# Minibinder design review: GDSL-like lipase/acylhydrolase

The target is a GDSL-like lipase/acylhydrolase from Anaerococcus.

Target sequence: MRILALGDSFTQGYLVECNNYTRFLTKAGFEIINFGINGSTSSDMVKRYEKIKNKYKNVDYLIIFGGSNDFLNGQSVNLAYSNVKSILNLSTARKNIIIIPPLIEEEDSYPIYGYVNEKINEFAKKLLDFDCLKVDSRKIKPYYLDGLHMGKIFHEKLACEILKIIEDDINE

Starting minibinder: GSPQQTQRNYDFLRHLYRGNIEGMDDATLERHAAEVEALLATRPAPQIRFLAQRYLNRVRAELERRRAR

In silico complex, binder last:
């Protein structure tokens, strides 16, 4: 079964190399087509998917994992929601999986980080509107490496949650 | 910044973050702080500024901790 992973640094595997969540999915027997790029916004992801979707038609799952960079860049929740909707409308995957991005590490000296997390939480609520598979990465204990990116344990647990929803989907 | 410059900045910060700040000598910590300050002065992409500022804060906190001993 083939999975196309569309995302940013979490999907590319920044700081975790061969320990990102897509690598654990490969070990579980899936063919992973990884289109994660560090720093990508949801707008970047729309443009990237438009370019590649015809080359990778009819994958079993499309993972859509973005939004953190949108809010770090001061972009609106409505724009991020609209971009995810665009990707879903373009998708030829049998099933789509939205991964809700994790929160960033807050610091009292930098209230702007709290505003980013408010936007992530608002985005999560809006993503519930979509009739697709969802994984809420905010429920996974963070192991921050740099206040944004997570370590191996987070990625392993994220992969386990993705596998669980795929197994449930296959057995329906 | 260009997309290429943003990716070079990610690579630079990856190199710093893979190091152990507590295991570095003071001269190395001060050199890294100066390099990150120089990066911040170029007004890089917001994601780069977030990561760079956090690294700088950690280095400064460690140097302060050592001075208080």
């Amino acid at each position: 079964m083939r999975i196309l992973a569309l995302g940013d640094s979490f999907t590319q595997g920044y700081l975790v190399e061969c320990n990102n969540y897509t690598r654990f999915l490969t070990k579980a027997g899936f063919e992973i087509i990884n289109f994660g790029i560090n720093g990508s916004t949801s707008s970047d992801m729309v443009k990237r998917y438009e370019k590649i979707k015809n080359k990778y038609k009819n994958v079993d799952y499309l993972i859509i994992f973005g939004g953190s960079n949108d809010f770090l860049n001061g972009q609106s929740v409505n724009l991020a929601y609209s971009n995810v909707k665009s990707i879903l409308n373009l998708s030829t995957a049998r099933k789509n999986i939205i991964i809700i991005p994790p929160l960033i590490e807050e610091e009292d000296s930098y209230p702007i980080y709290g505003y980013v997390n408010e936007k992530i939480n608002e985005f999560a609520k809006k993503l519930l509107d979509f009739d697709c598979l969802k994984v809420d990465s905010r429920k996974i204990k963070p192991y921050y490496l740099d206040g944004l990116h997570m370590g191996k344990i987070f990625h392993e647990k994220l992969a386990c949650e993705i596998l669980k929803i795929i197994e449930d989907d296959i057995n329906e | 910044g260009s997309p290429q410059q943003t990716q070079r900045n990610y690579d630079f910060l990856r190199h710093l973050y893979r190091g152990n700040i507590e295991g570095m000598d003071d001269a190395t910590l001060e050199r890294h702080a100066a390099e990150v300050e120089a990066l911040l002065a170029t007004r890089p992409a917001p994601q780069i500024r977030f990561l760079a500022q956090r690294y700088l804060n950690r280095v400064r906190a460690e140097l302060e901790r050592r001075r208080a001993r």

All structures and binding outcomes here are computed predictions, and none has been confirmed by experiment.

## 1. H15R

H15R, in helix 1 of the binder, scores above the starting design and becomes the baseline. Neither histidine nor arginine makes a lasting contact with the target from this position, so the contacts do not explain the gain.

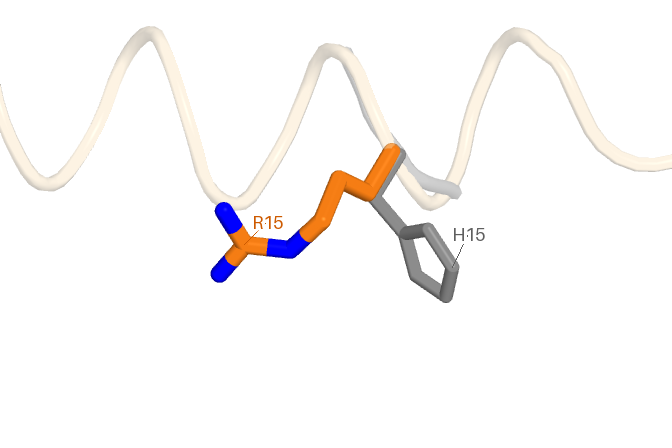
H15R, with the old side chain in gray and the new one in orange; target residues, blue in other close-ups, are too distant to appear. Throughout, dashed lines are the polar contacts of just the one model drawn; the discussion ignores those that don't recur across predictions.

## 2. Q47S+R54H

With Q47S+R54H in helix 3, predicted affinity is far lower, and the baseline stays. Binder Gln47 normally hydrogen-bonds to the target's Gly39 backbone and Asn73, while binder Arg54 forms salt bridges with target Glu105 and Glu107. The variant cannot be placed reliably on the target, so its contacts are unknown. Serine is shorter and histidine mostly uncharged, so either mutation could be responsible.

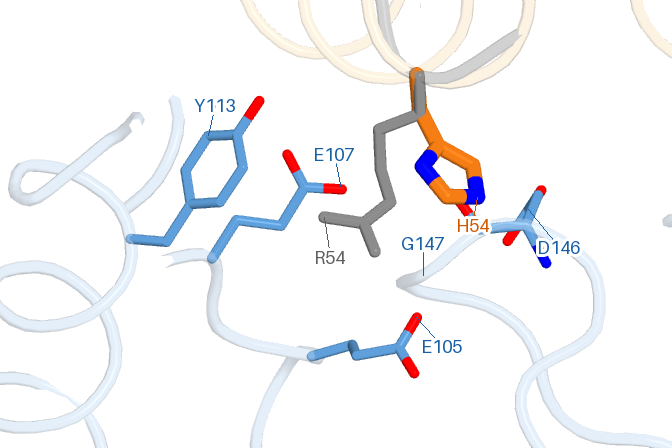
R54H, with the variant overlaid on the baseline pose, beside target Glu105, Glu107 and Asp146.

## 3. Q47Y+Q53D

Q47Y+Q53D is predicted to weaken binding greatly and is dropped. Binder Tyr47 rests against target Gly39 but lacks the glutamine's hydrogen bonds and its contacts with target Asn69 and Leu72. Further along helix 3, position 53 trades contact with target Tyr110 for a hydrogen bond to Tyr113. Binder Gln7 also loses its bond to the target's Asn38 backbone. A bulky ring may fit poorly at 47, though the two mutations are not tested separately.

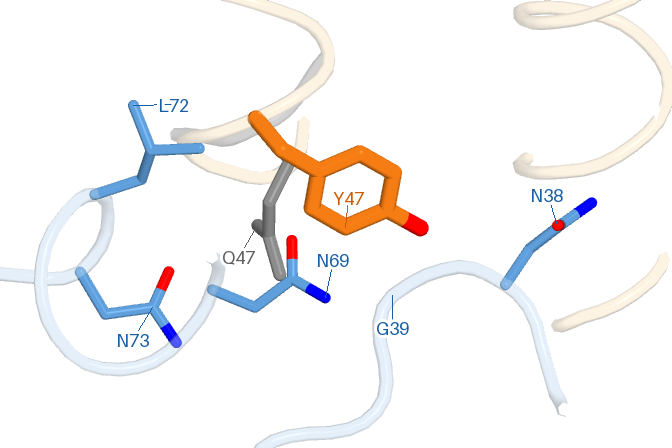
Q47Y among target Asn38, Gly39, Asn69, Leu72 and Asn73.

## 4. Y17R

Y17R, in helix 1, scores below the baseline and is not kept. Like the tyrosine, the arginine lies against target Asp146, and it adds a hydrogen bond to the target's Leu145 backbone. However, binder Arg58 loses its own bond to that backbone, and binder Gln47 loses target Leu72 and Asn73. The new charge forms no salt bridge with Asp146, and the losses appear to outweigh the added bond.

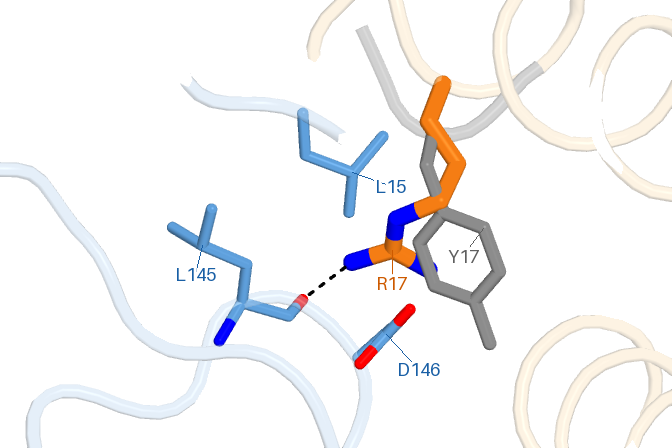
Y17R beside target Leu15, Leu145 and Asp146.

## 5. Q7L

The Q7L variant is much less likely to bind, by the model, and is set aside. Gln7, early in binder helix 1, hydrogen-bonds to the backbone of target Asn38, whereas leucine only grazes that residue. A hydrocarbon side chain cannot pair with a polar backbone group, which probably accounts for the loss.

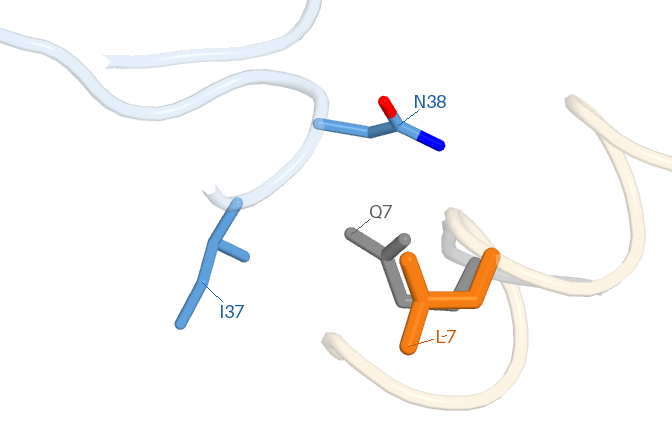
Q7L next to target Ile37 and Asn38.

## 6. Q47N

Q47N is predicted to strengthen binding and joins H15R in the baseline. Asparagine retains the amide on a side chain one carbon shorter. It gives up the bond to the target's Gly39 backbone but hydrogen-bonds to target Asn69 and sits against Leu72 and Asn73, with its own backbone bonding to Asn73. Binder Tyr17 also picks up target Leu15. The shorter amide seems to fit this asparagine-bearing target helix better.

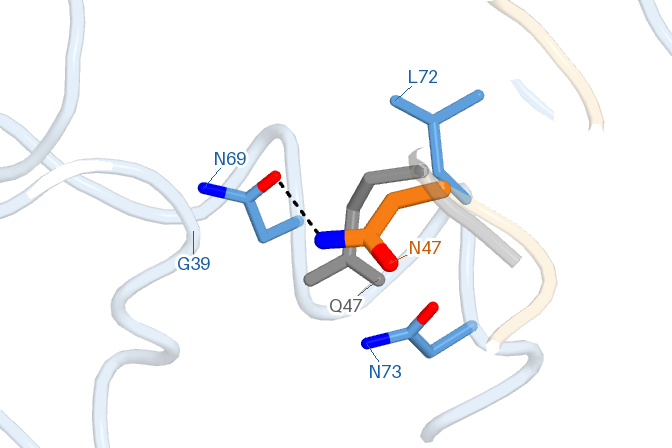
Q47N with target Gly39, Asn69, Leu72 and Asn73.

## 7. Y17N

Predicted affinity is far lower with Y17N, so the tyrosine stays. Its ring spans target Leu15 and Asp146, while the asparagine holds no stable contact. The binder also shifts on the target: its Tyr10 leaves target Tyr14 for Leu15 and Asp146, and its Gln7 loses the target's Asn38 backbone. A large side chain at 17 may help hold helix 1 in place.

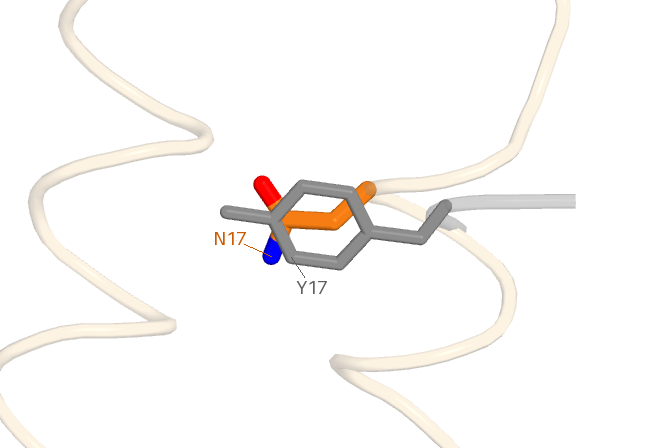
Y17N, with the earlier binder overlaid on the new pose and no target residue near enough to draw.

## 8. F50M

F50M, in helix 3, scores far below the baseline and is discarded. Binder Phe50 occupies a largely hydrophobic patch formed by target Leu72, Ile104, Tyr113, Gly147 and Leu148. Methionine reaches the same residues except Gly147, and binder Asn47 loses its hold on target Asn73. Hydrophobicity alone seems insufficient, and a flat, rigid ring probably fills this space better than a flexible chain.

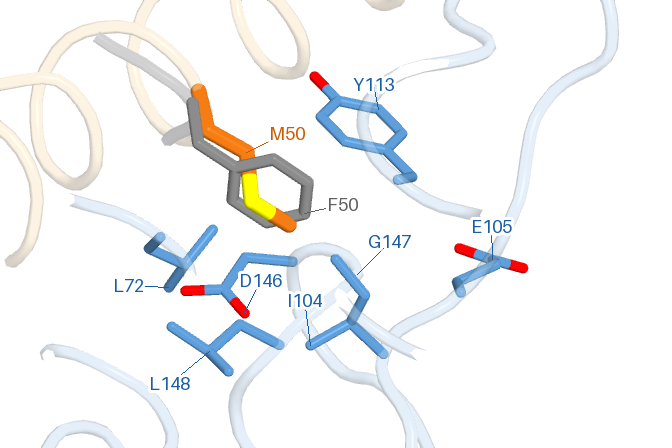
F50M surrounded by target Leu72, Ile104, Tyr113, Gly147 and Leu148.

## 9. G23R

G23R leaves predicted affinity essentially unchanged and is not carried forward. The position lies in a binder loop where neither glycine nor arginine consistently touches the target, which fits the neutral result.

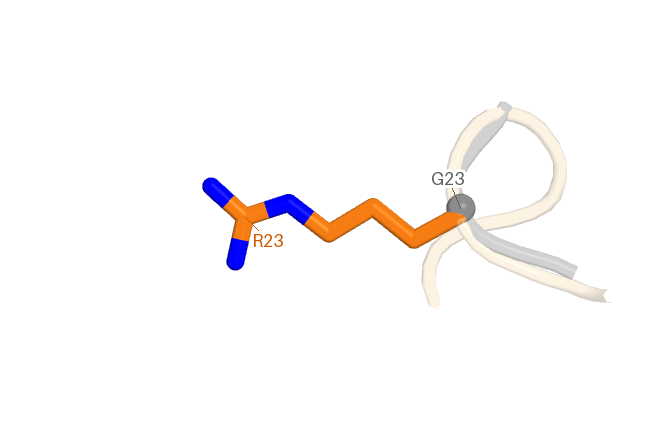
G23R, with no target residue close enough to show.

## 10. L51P

L51P is predicted to weaken binding, and the baseline stands. Binder Leu51 lies against target Asp146, Leu148 and His149, and proline no longer reaches His149. Binder Pro46 and Phe50 gain some contact, but the hydrogen bonds from binder Gln7 to the target's Asn38 backbone and from binder Asn47 to target Asn69 disappear. Proline lacks the backbone NH that a helix relies on and may distort helix 3.

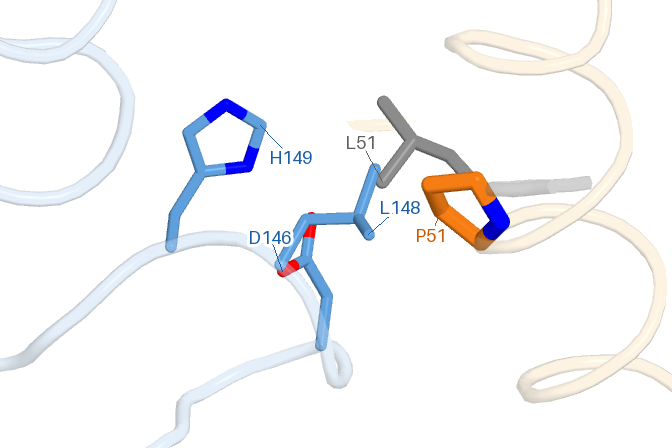
L51P beside target Asp146, Leu148 and His149.

## 11. R14E+R54K

Predicted affinity is higher with R14E+R54K, and both mutations enter the baseline. In helix 1, binder Glu14 loses the arginine's salt bridge to target Glu17, but keeps the backbone hydrogen bond to target Tyr14 and the contacts with Tyr14 and Leu15.

In helix 3, binder Lys54 preserves the salt bridges to target Glu105 and Glu107, bonds to the backbone of Glu105 in place of Asp146, and touches Tyr113. Binder Arg58 gains a salt bridge to target Glu105, and binder Gln7 a further hydrogen bond to target Asn38. These additions may outweigh the lost salt bridge, but neither mutation can be credited alone.

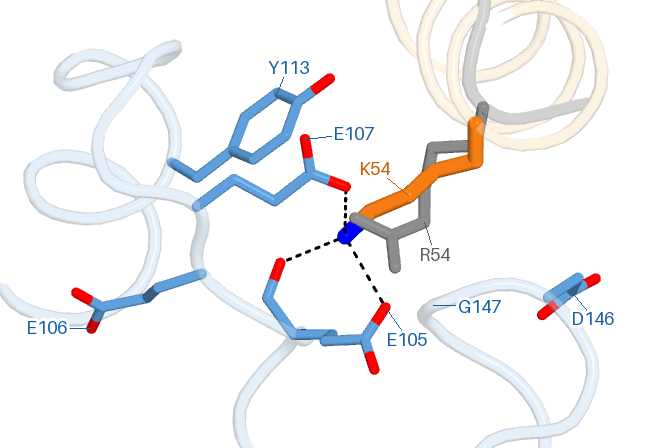
R54K with target Glu105, Glu107, Tyr113, Asp146 and Gly147.

## 12. N47S

N47S makes the design much less likely to bind, by the model, so Asn47 remains. Serine only brushes target Asn69, Leu72 and Asn73, where asparagine makes hydrogen bonds and close contacts. Its hydroxyl is polar but probably sits too near the binder backbone to replace the amide.

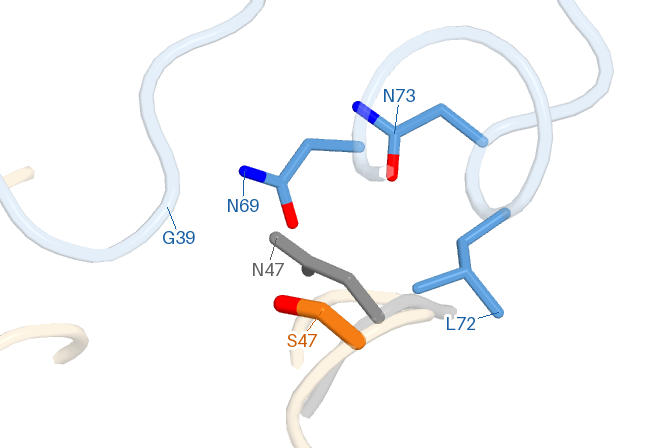
N47S near target Gly39, Asn69, Leu72 and Asn73.

## 13. Y10L

Y10L, in helix 1, scores far below the baseline and is rejected. Leucine keeps the backbone hydrogen bond to target Tyr14 and still touches Tyr14 and Asn38, but loses the tyrosine's contact and hydrogen bond with target Gly39. Binder Gln7 and Asn47 lose hydrogen bonds as well. The tyrosine's reach and hydroxyl likely support a polar network involving both binding helices.

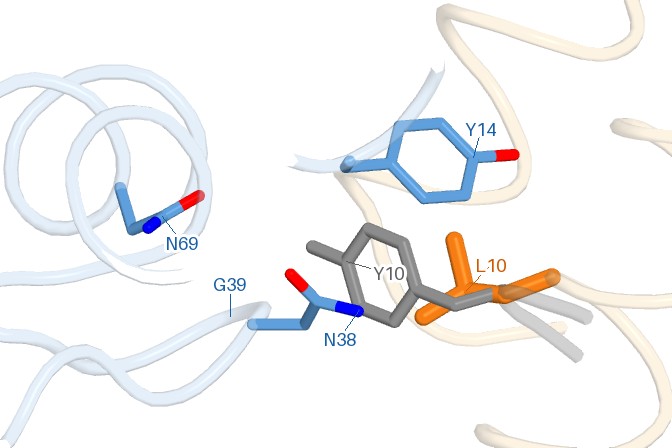
Y10L with target Tyr14, Asn38, Gly39 and Asn69.

## 14. E14D

E14D lowers predicted affinity and is not adopted. Aspartate retains the charge, the backbone bond to target Tyr14 and the contacts with target Tyr14 and Leu15. Its shorter chain may fit less snugly, but the contacts show no clear cause.

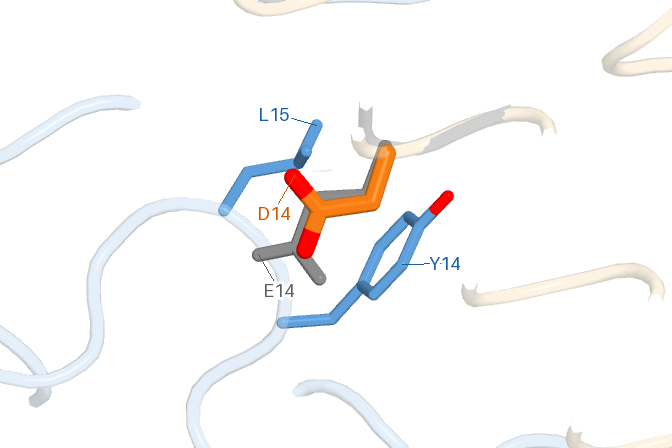
E14D beside target Tyr14 and Leu15.

## 15. E14M

E14M is predicted to weaken binding sharply, so binder Glu14 stays. Methionine makes the same contacts with target Tyr14 and Leu15, which again leaves the result unexplained. The larger penalty than with aspartate suggests that a charged or polar side chain suits this position better than a hydrophobic one.

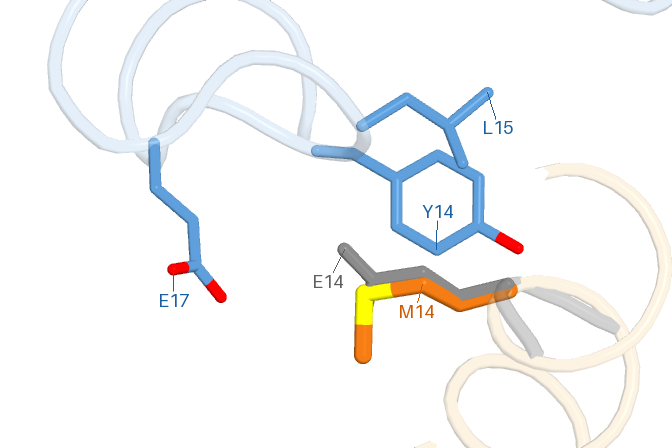
E14M beside target Tyr14, Leu15 and Glu17.

## 16. Q7N+L51I

The Q7N+L51I variant has far lower predicted affinity and is dropped. Binder Asn7 has no lasting contact where glutamine hydrogen-bonds to target Asn38, presumably because it is too short. Binder Ile51 keeps target Asp146 and Leu148 but, like proline, misses His149. Binder Asn47 also loses target Leu72 and Asn73. Both mutations remove contacts, and their shares of the loss are unknown.

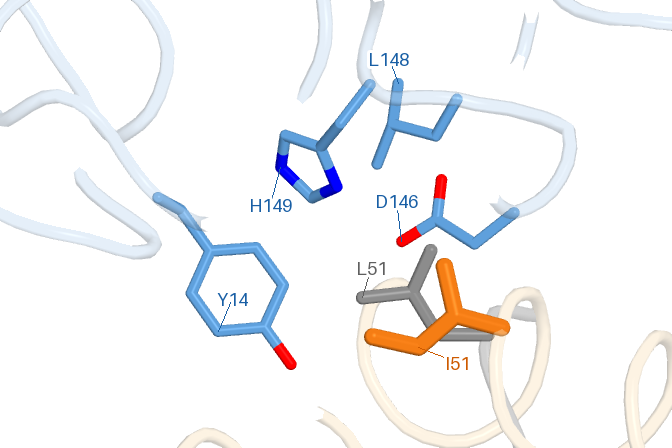
L51I with target Tyr14, Asp146, Leu148 and His149.

## 17. N47E+K54R

N47E+K54R scores far below the baseline, and neither mutation is kept. Binder Glu47 hydrogen-bonds to target Asn73 but loses Asn69 and Leu72. Binder Arg54 maintains the salt bridges to target Glu105 and Glu107, though not the contact with Tyr113. Since earlier baselines carry arginine at 54, the longer, charged residue at 47 is the likelier cause, but this variant does not isolate it.

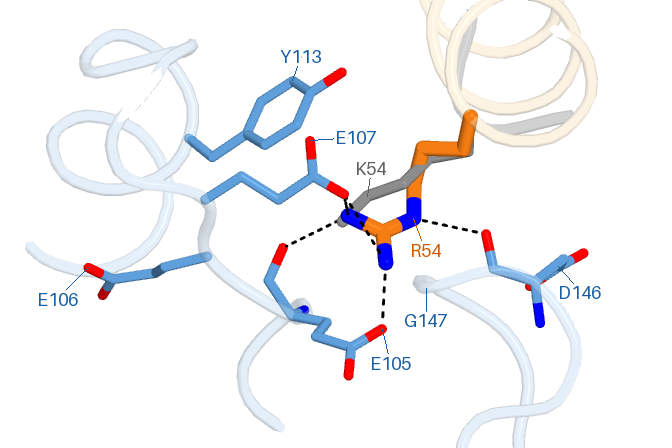
K54R with target Glu105, Glu107, Tyr113, Asp146 and Gly147.

## 18. K54N

With K54N the design is less likely to bind, by the model, and Lys54 is retained. Asparagine hydrogen-bonds to the target's Asp146 backbone but gives up the salt bridges to target Glu105 and Glu107 and the contacts with Tyr113 and Gly147. The salt bridge between binder Arg18 and target Glu17 also goes. This acidic loop appears to prefer a long, positively charged partner.

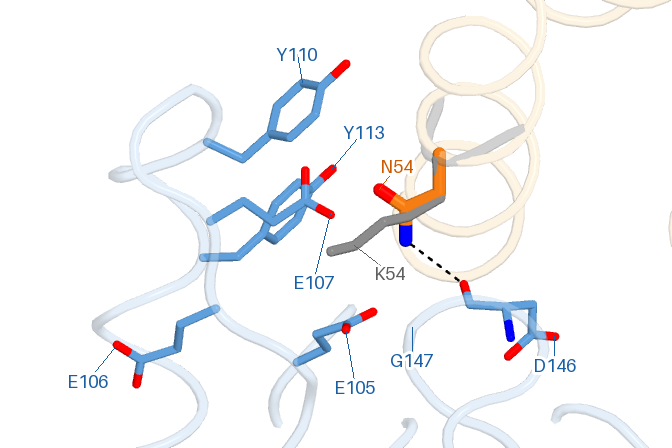
K54N with target Glu105, Glu107, Tyr113, Asp146 and Gly147.

## Final design

The best design is variant 11, which carries R14E+H15R+Q47N+R54K. Its predicted affinity is far higher than that of the starting design, and its interface is modelled with confidence.

Final sequence: GSPQQTQRNYDFLERLYRGNIEGMDDATLERHAAEVEALLATRPAPNIRFLAQKYLNRVRAELERRRAR

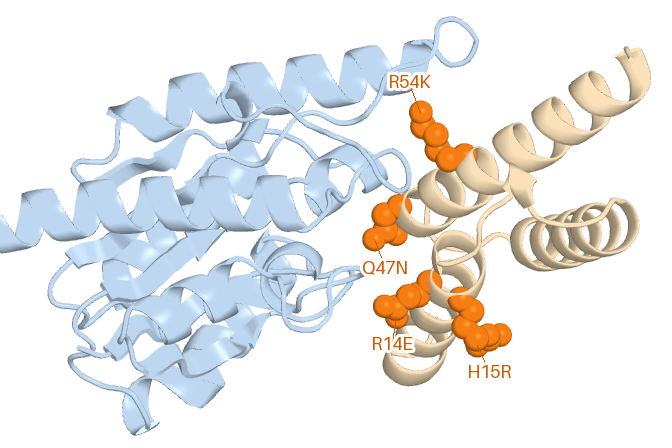
The final complex, with the target in pale blue, the binder in pale orange and the side chains that differ from the start as orange spheres.

## What this target wants from a binder

On binder helix 1, the predictions favor Gln7, whose amide reaches target Asn38, and Tyr10, which lies against target Tyr14 and bonds to the Gly39 backbone. Binder Tyr17, beside target Leu145 and Asp146, is preferred to arginine and especially to asparagine. At binder position 14, glutamate scores above aspartate and far above methionine, for reasons the contacts do not reveal.

On binder helix 3, they favor the short amide of Asn47 against target Asn69 and Asn73, the aromatic ring of Phe50 in the hydrophobic patch, and Leu51 reaching target His149. Binder position 54 suits a long cation facing target Glu105 and Glu107, although lysine and arginine are never compared in isolation.

Binder Arg18, Pro46, Gln53, Asn57 and Arg58 also touch the target, but none is mutated alone. Of the positions without stable contact, Arg15 is favored and arginine at 23 is neutral.

The predictions argue against hydrophobic replacements at binder positions 7 and 14, removal of the rings at 10, 17 and 50, serine at 47, proline at 51 and a short neutral residue at 54. Tyrosine or glutamate at 47, Asn7 and Ile51 are also suspect, though they appear only in paired mutations. Each mutation is best judged across the whole interface, since a new hydrogen bond in one place can come with losses elsewhere.